# Reading an antibody interface on a DUF1330 protein

The target is a DUF1330 domain-containing protein from Alphaproteobacteria: MSKGYVVALLKLTNKEHFVNDYATKVPAIIEEFGGRIVARTPNAHFREGKEFSLHVVVEFDDFEKGKEMMNSEKFKTIQEFRRANTDEDNSSFMLLEGGDTIS

The starting binder is an antibody Fv: VH: EVQLVESGGGLVQPGRSLTLSCGASGFTSDISLEHWVRQAPGKGLEWVSGIIVGFGFVGYADSVKGRFIISRDNAKNSLYLHMRSLTAEDTALYYCAKTEFSADTNSTAFQYWGQGTLVTVSS VL: QSVLTQPPSVSAAPGQKVAISCSGSTSKTLREAVSWYQQFPGTAPKLLLYDNNKRPSGIPDRFSGSKSGTSATLGITGLQTGDEAVYFCSTYDSDTEQKLFGGGTKLTVL

A model of the two together, with the target as the first chain:
């Protein structure tokens, strides 16, 4: 089984509501599906390109669990609070399959 | 019991600097909002600065941007306001205020307040 | 300069009711939830209402709140002499990332 990675590069439009409505609550949902937050920081120690308010990496031992989370009603529901408090057009949020899939 | 205790106020001359402290006790959350709110004698409340503890996001009122710096020592559970280039308009009672986030609330209101520490800027 | 406008004072007799308004310049000014604070002379403010109309533990139900359009309202019924205080509204302006307070309303119970 391959690992899974959620990568979120977020430009926040309301930091207090983002934290209160989403960021304090979503870790429990991530843990329920076997994920763990391995990076969550406003700071990039090296950056080329756009600046973001927050940088998040979530790791799953099993990529299929990451897909299950993405399709769950709990996760879909809480994502509306993320969307309401971010600039979606200037943010990125994705689930990636681990490993080098190009070769 | 939860408590917020401000200190560091006093009489200073215009153009000088001063650092305020706020000690917090009795709180259990690692993520919260912490603020400085001031009240000039006989006047209303003015938000000065805030920090989202845990994330380190900071904000400032326009009247203090570039002159004041909010910071936090997480090990000491202490909030600071570093004030530079003070003027008479900065004379006020400075309150520390806090919002604790919980799973059951979506409030960002100022839930807890200290007693205030007085800053007087005068020649 | 307060973006939130409150009347400077209101008064009513014991047992009566009052409404204290908090007006924004546009509906965007009050886009976020409104909170209300009570301040007695010589004391720190105390949270009275949050999220427009919710009461913290220990606040009696004779204190109520509402928000409509560009205005929020604090209602107090069954007025008591112990309700004499200054009342402030507050909200967050996400466009400027500022916390805002109204100028305060002094309630006198005659």
């Amino acid at each position: 089984m391959s690992k899974g990675y959620v990568v979120a590069l977020l430009k926040l439009t309301n930091k207090e509501h983002f934290v209160n409505d989403y960021a304090t609550k979503v870790p429990a949902i991530i843990e329920e599906f076997g994920g763990r937050i391995v990076a969550r920081t406003p700071n990039a120690h090296f950056r080329e390109g756009k600046e973001f308010s927050l940088h998040v990496v979530v790791e799953f031992d099993d990529f299929e669990k990451g897909k299950e989370m993405m399709n769950s009603e709990k996760f879909k529901t809480i994502q509306e609070f993320r969307r309401a408090n971010t600039d979606e057009d200037n943010s990125s949020f994705m689930l990636l399959e681990g490993g080098d899939t190009i070769s | 019991e939860v408590q917020l205790v401000e200190s560091g106020g006093g009489l200073v001359q215009p153009g000088r600097s001063l650092t305020l402290s706020c000690g917090a006790s009795g709180f259990t959350s690692d993520i919260s909002l912490e603020h400085w709110v001031r009240q000039a004698p006989g006047k209303g409340l003015e938000w000065v600065s805030g920090i989202i503890v845990g994330f380190g996001f900071v904000g400032y009122a326009d009247s203090v941007k570039g002159r004041f710096i909010i910071s936090r020592d997480n090990a000491k559970n202490s909030l600071y306001l570093h004030m530079r280039s003070l003027t008479a308009e900065d004379t006020a009672l400075y309150y520390c205020a806090k919002t604790e986030f919980s799973a059951d609330t979506n409030s960002t209101a100022f839930q807890y307040w200290g007693q205030g520490t007085l800053v007087t800027v005068s020649s | 300069q307060s973006v939130l406008t409150q009347p400077p004072s209101v008064s009513a007799a014991p047992g009566q009711k009052v409404a204290i308004s908090c007006s924004g310049s546009t509906s965007k000014t009050l886009r976020e939830a409104v909170s209300w604070y009570q301040q007695f002379p010589g004391t720190a403010p105390k949270l009275l209402l949050y999220d427009n109309n919710k009461r913290p533990s220990g606040i009696p139900d004779r204190f109520s709140g509402s928000k409509s359009g560009t205005s929020a309202t604090l209602g107090i019924t069954g007025l008591q002499t112990g309700d004499e205080a200054v009342y402030f509204c507050s909200t967050y302006d996400s466009d400027t990332e500022q916390k805002l307070f109204g100028g305060g309303t002094k309630l006198t119970v005659l």

The site centers on a helical stretch of the target from Lys15 to Lys25, bordered by loop residues Leu12 to Asn14 and Pro42 and strand residues Arg40, Ser53 and Leu54. Binder residues are marked HC (heavy chain) or LC (light chain), and unmarked residues are the target's. Numbering runs sequentially along each chain.

Each mutant is built on the best design so far, called the parent. However plausible they look, all structures and binding effects here are computed, not measured.

## Around the start of the helix

HC Ile52, in CDR-H2, rests against target Lys15, Glu16 and Val19. Is binding preserved when it becomes Thr? No, it is predicted to fall. Only the Val19 contact survives, suggesting that the smaller, more polar side chain covers too little of the helix.

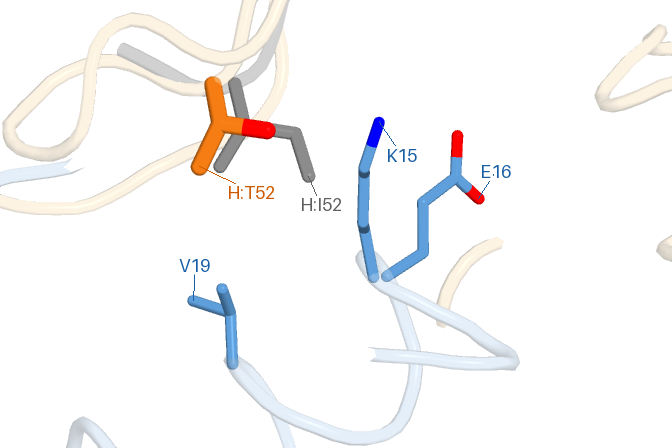
HC Ile52 to Thr beside target Lys15, Glu16 and Val19, with the old side chain gray, the new one orange and target residues blue. In every panel, a dashed line is a polar contact in that particular model; the description keeps to bonds found in a majority of the models.

LC Glu32, in CDR-L1, hydrogen-bonds to target Asn14. Is binding impaired by LC Glu32 to Asp? Not at all; predicted binding improves, and this mutant becomes the parent. Asp bonds to both Asn14 and His17, while HC Asn106 gains contact with Asp21. The shorter side chain may position the same acidic group better.

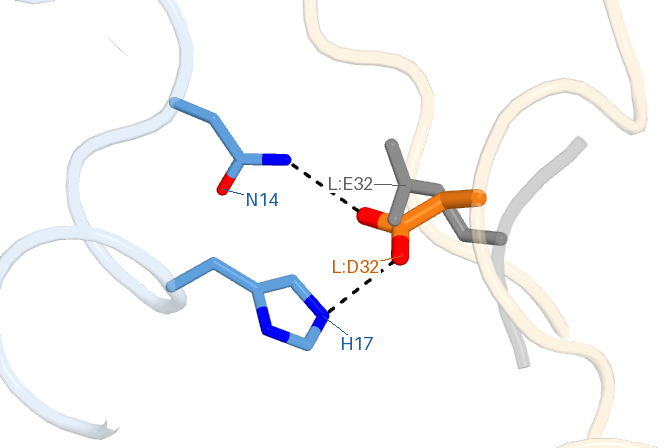
LC Glu32 to Asp, with target Asn14 and His17.

## CDR-H3 along the helix

HC Phe101 lies against target Val19, Asn20 and Thr24. Compare HC Phe101 to Leu with the parent: which binds more tightly? The mutant is predicted to, and it is carried forward. Leu only grazes those residues, HC Asn106 loses Asp21 and Lys25, and HC Thr108 loses His17. These thinner contacts do not explain the gain.

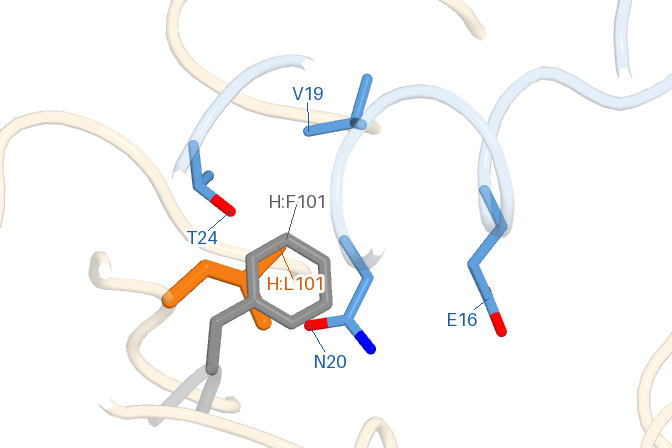
HC Phe101 to Leu, with target Glu16, Val19, Asn20 and Thr24.

HC Ser102 just brushes target Thr24 and Lys25. Relative to the parent, does HC Ser102 to Tyr make a tighter or a looser binder? Looser, by prediction. The ring makes only glancing contacts, and Lys25 trades its hydrogen bond with the HC Thr105 backbone for one with HC Asn106. The bulk may shift the loop without adding useful packing.

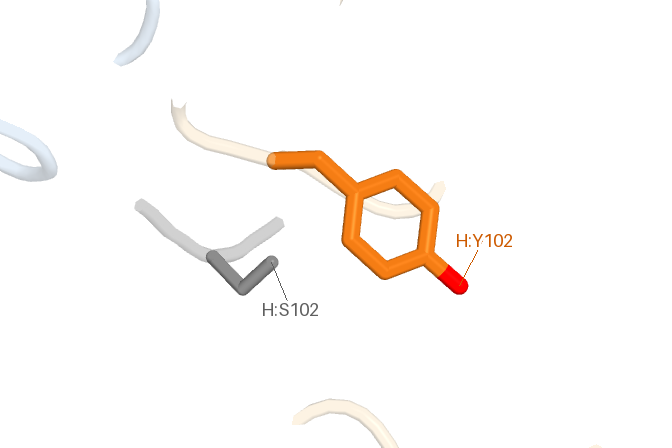
HC Ser102 to Tyr, with no target residue near enough to draw.

HC Ala103 also skims target Thr24 and Lys25. Is binding preserved with HC Ala103 to Glu? No, computed binding is reduced. Glu reaches faintly toward Ala28 but forms no salt bridge with Lys25, so its charge probably goes unrewarded.

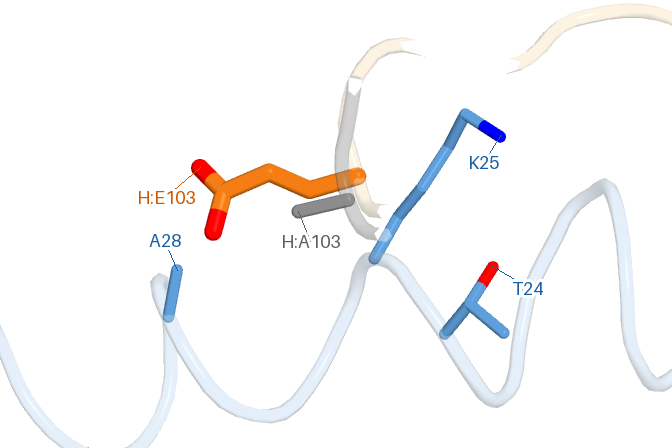
HC Ala103 to Glu, with target Thr24, Lys25 and Ala28.

## The polar face from Asn14 to Asp21

HC Ser107 lightly touches target Asn20, LC Asp32 now hydrogen-bonds only to His17, and the LC Ser94 backbone, in CDR-L3, bonds to Asn14. Is binding impaired by combining HC Ser107 to Asn, LC Asp32 to Pro and LC Ser94 to Thr? No, it is predicted to be enhanced, and all three enter the parent.

LC Pro32 packs against His17, LC Thr94 keeps the backbone bond, and HC Asn107 has no lasting target contact. New hydrogen bonds join the HC Ser102 backbone to Lys25 and HC Asn106 to Asn20. The loops may be better seated, but no single substitution can take the credit.

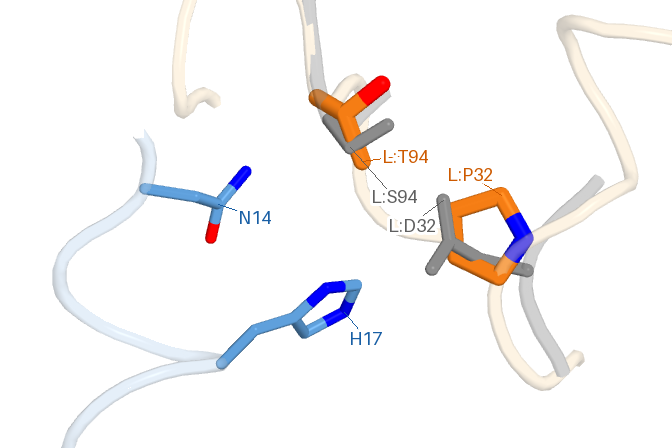
LC Ser94 to Thr and LC Asp32 to Pro, with target Asn14 and His17.

LC Tyr92, in CDR-L3, hydrogen-bonds to target Asn14 and lies across Asn14, Glu16 and His17. Which binds more tightly, LC Tyr92 to Lys or the parent? The parent, in the prediction. Lys touches only Glu16, without a salt bridge. A flexible chain apparently cannot replace the broad ring and its hydroxyl.

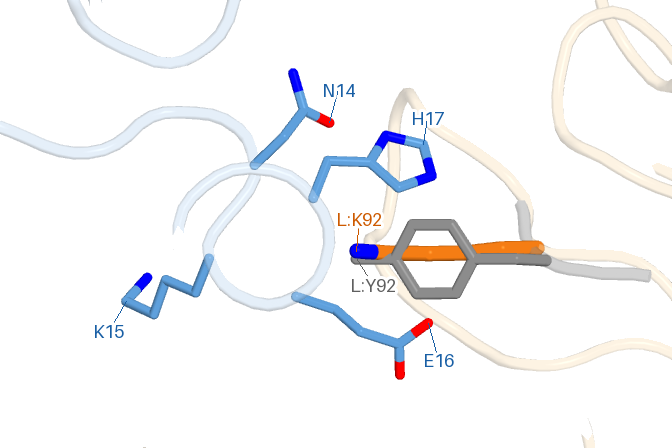
LC Tyr92 to Lys, with target Asn14, Lys15, Glu16 and His17.

HC Asn106, in CDR-H3, hydrogen-bonds to target Asn20. Does HC Asn106 to Gly tighten or loosen binding? It is expected to loosen it. Backbone bonds form from Gly to Asp21 and from HC Asp104 to Asn20, and HC Leu101 packs closer, but both backbone bonds to Lys25 vanish, as does the LC Pro32 contact with His17. Glycine's flexibility may let the loop settle differently.

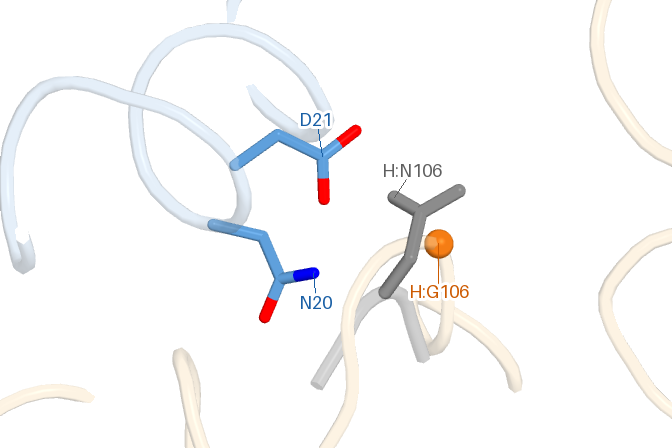
HC Asn106 to Gly near target Asn20 and Asp21, with the old binder laid onto the new pose.

## The Val19 patch and nearby Lys15

HC Phe55, in CDR-H2, spans target Val19, Ala23, Arg40 and Leu54. Does binding survive HC Phe55 to Ala intact? No, it is predicted to drop sharply. Ala merely grazes Val19 and Pro42. Despite some new packing elsewhere, HC Ser102 and LC Tyr92 lose their hydrogen bonds. Removing the ring probably leaves a largely nonpolar patch uncovered.

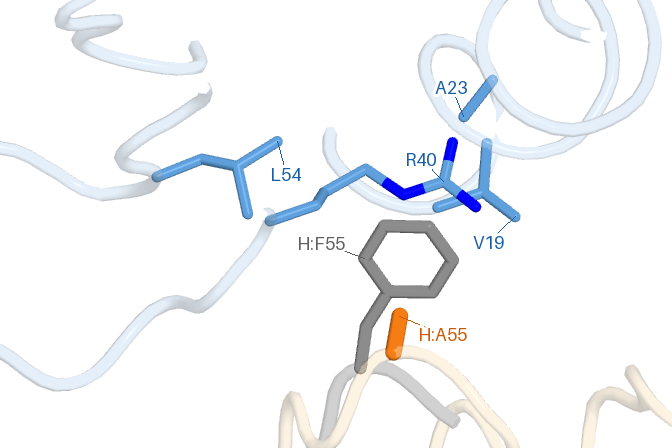
HC Phe55 to Ala, with target Val19, Ala23, Arg40 and Leu54.

Is binding impaired by HC Phe55 to Ile, which puts a branched hydrophobic residue over that same patch? Yes, severely, by prediction. Ile retains only Val19, and both backbone bonds to Lys25 disappear as other contacts shift. Hydrophobicity alone seems insufficient without the ring's reach from helix to strands.

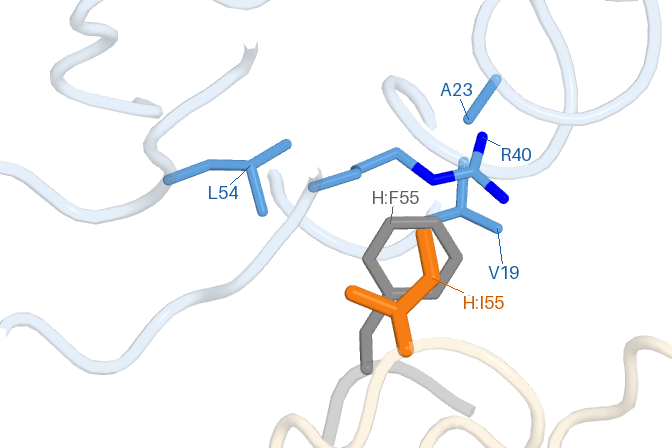
HC Phe55 to Ile, with target Val19, Ala23, Arg40 and Leu54.

LC Glu97, in CDR-L3, forms a salt bridge with target Lys15, hydrogen-bonds to its backbone and touches Asn14. Compare LC Glu97 to Trp with the parent: which holds the target more tightly? The parent, by a wide computed margin. Trp lies against Lys15 and Glu16 but makes neither polar link, and packing appears to be poor compensation.

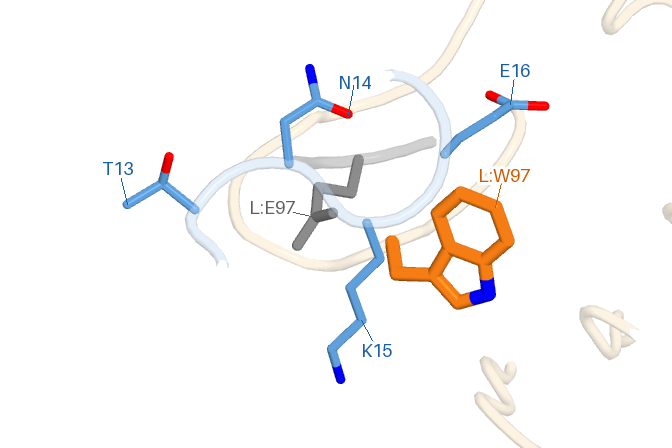
LC Glu97 to Trp, with target Thr13, Asn14, Lys15 and Glu16.

## CDR-H3 around Asn20 and Lys25

The backbones of HC Ser102 and HC Thr105 hydrogen-bond to target Lys25, while HC Thr108 rests on Asn20. Is a mutant with HC Ser102 to Ala, HC Thr105 to Val and HC Thr108 to Arg tighter or looser? Much looser, as modelled. Arg gains a salt bridge with Glu16 and a hydrogen bond to His17, but Ala and Val only brush Asn20, and LC Pro32 leaves His17. Losing Lys25 may outweigh the gains, though the substitutions' effects cannot be separated.

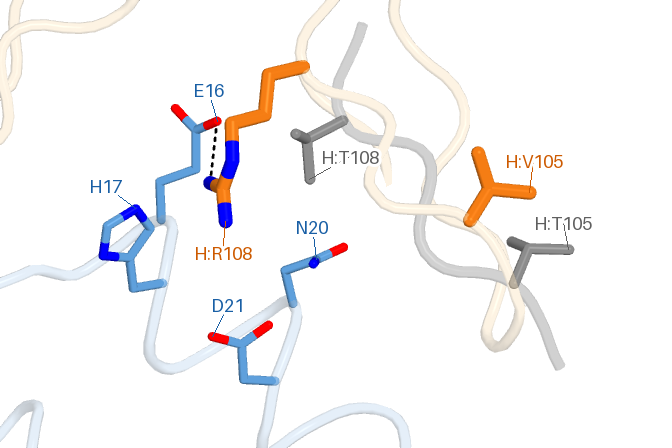
HC Thr108 to Arg and HC Thr105 to Val, with target Glu16, His17, Asn20 and Asp21.

HC Leu101 sits lightly over target Val19, Asn20 and Thr24. Is binding preserved with HC Leu101 to Val? No, predicted binding declines. Val packs against Asn20 and Thr24, but the bonds from HC Ser102 to Lys25 and LC Tyr92 to Asn14 are lost. Since both Phe and Val make firmer contact than Leu yet fare worse, loop shape may matter more here than direct packing.

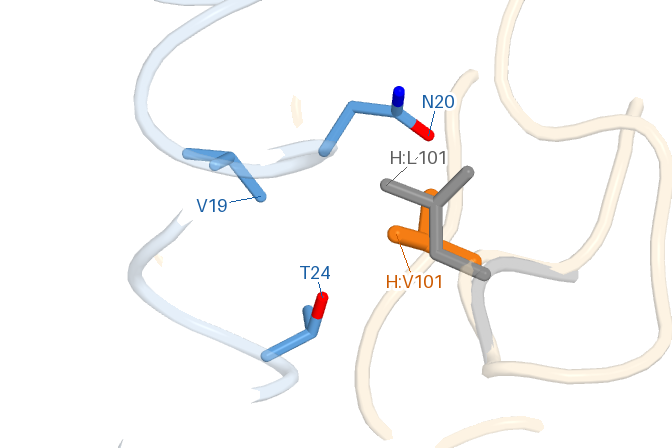
HC Leu101 to Val, with target Val19, Asn20 and Thr24.

HC Thr108 contacts target Asn20. Is binding impaired by HC Thr108 to Met? No, predicted binding is about the same, and the parent is retained. Met extends to Glu16 and His17 as well, while LC Pro32 loses His17, so gain and loss may cancel.

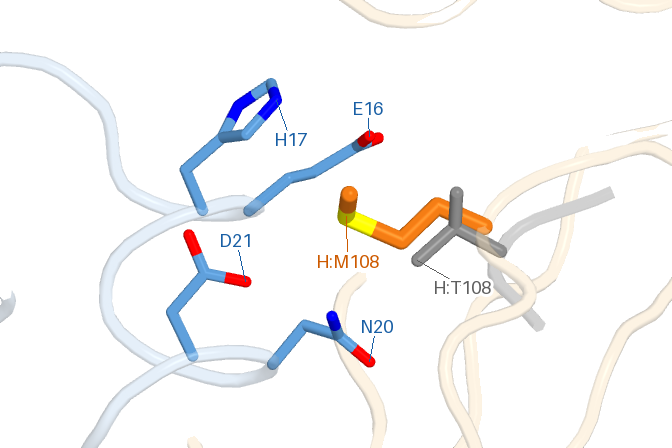
HC Thr108 to Met, with target Glu16, His17, Asn20 and Asp21.

## Across the helix from Lys15 to Lys25

HC Phe55 covers the target's Val19 patch, the HC Ser102 backbone bonds to Lys25, and LC Glu97 pairs with Lys15. Which binds more tightly, the parent or a mutant with HC Phe55 to Leu, HC Ser102 to Thr and LC Glu97 to Tyr? The prediction strongly favors the parent. The mutant cannot be placed reliably on the target, so its contacts are unknown. Losing both the ring and the charge pair is a plausible cause, given the earlier single substitutions.

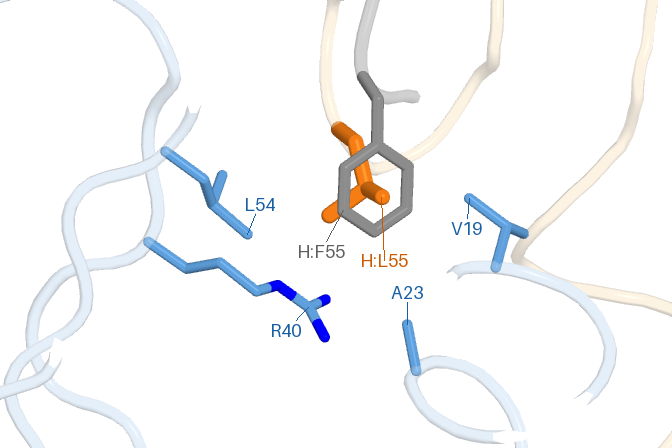
HC Phe55 to Leu, with target Val19, Ala23, Arg40 and Leu54.

HC Ile52 still lies against target Lys15, Glu16 and Val19. Does HC Ile52 to Glu give a tighter or a looser binder? Far looser, by prediction, and no trustworthy arrangement of the complex emerges. An acid is probably costly to bury beside Val19 and the like-charged Glu16, which fits the setback with polar Thr.

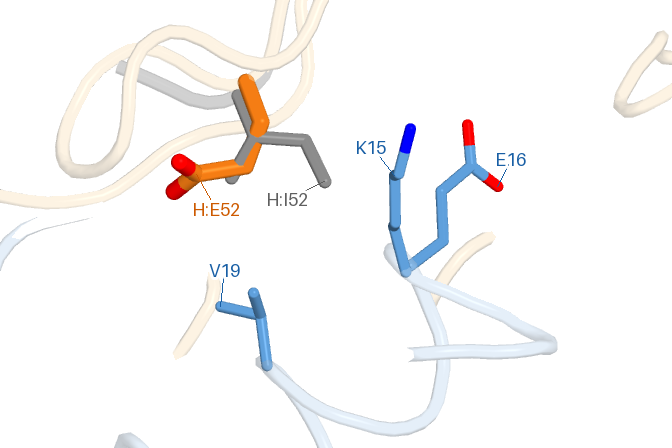
HC Ile52 to Glu, with target Lys15, Glu16 and Val19.

HC Leu33, in CDR-H1, touches target Glu16, while the backbones of HC Thr105 and LC Thr94 bond to Lys25 and Asn14, respectively. Is binding preserved with HC Leu33 to Met, HC Thr105 to Lys and LC Thr94 to Val together? No, computed binding is greatly reduced. Met keeps Glu16 and Val touches Asn14, but both backbone bonds go, along with the LC Tyr92 bond to Asn14. The new Lys only skims Asn20 and Lys25. Charge repulsion may contribute, though no one substitution can be blamed.

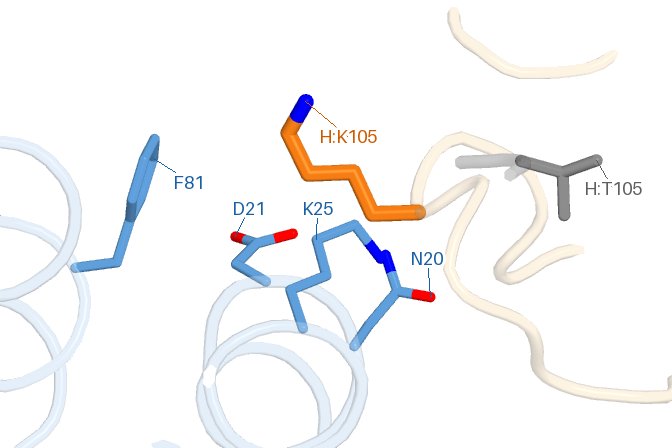
HC Thr105 to Lys near target Asn20, Asp21, Lys25 and Phe81, with the old binder laid onto the new pose.

## The whole interface

The best design carries HC Phe101 to Leu, HC Ser107 to Asn, LC Glu32 to Pro (by way of Asp) and LC Ser94 to Thr. It is predicted to bind far better than the starting Fv, through a confidently modelled interface.

Its sequence is: VH: EVQLVESGGGLVQPGRSLTLSCGASGFTSDISLEHWVRQAPGKGLEWVSGIIVGFGFVGYADSVKGRFIISRDNAKNSLYLHMRSLTAEDTALYYCAKTELSADTNNTAFQYWGQGTLVTVSS VL: QSVLTQPPSVSAAPGQKVAISCSGSTSKTLRPAVSWYQQFPGTAPKLLLYDNNKRPSGIPDRFSGSKSGTSATLGITGLQTGDEAVYFCSTYDTDTEQKLFGGGTKLTVL

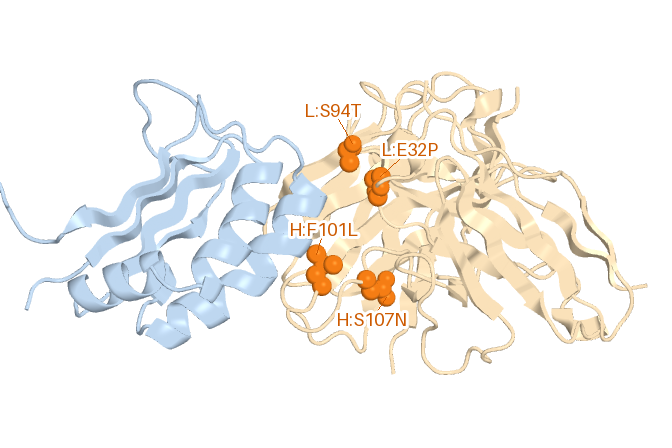
The final complex, with the target pale blue, the binder pale orange and side chains that differ from the start as orange spheres.

The predictions favor a hydrophobic center over target Val19, with an aromatic ring at HC 55 and a nonpolar side chain like Ile at HC 52. HC Phe57 packs alongside, though it is never varied. Around target Asn14 to His17, they favor Tyr at LC 92 and an acid at LC 97 to meet Lys15, while the untested LC Lys99 pairs with Glu16. At LC 32, Asp outperforms Glu, and Pro succeeds as part of a combination.

In CDR-H3, the predictions favor Leu at HC 101, Asn at HC 106 and a loop that offers the backbones of HC 102 and HC 105 to target Lys25. HC 108 accepts Thr or Met. They argue against polar residues at HC 52, aliphatic replacements at HC 55, a bulky ring at HC 102, Glu at HC 103, Gly at HC 106, and trading the Lys15 salt bridge for extra packing.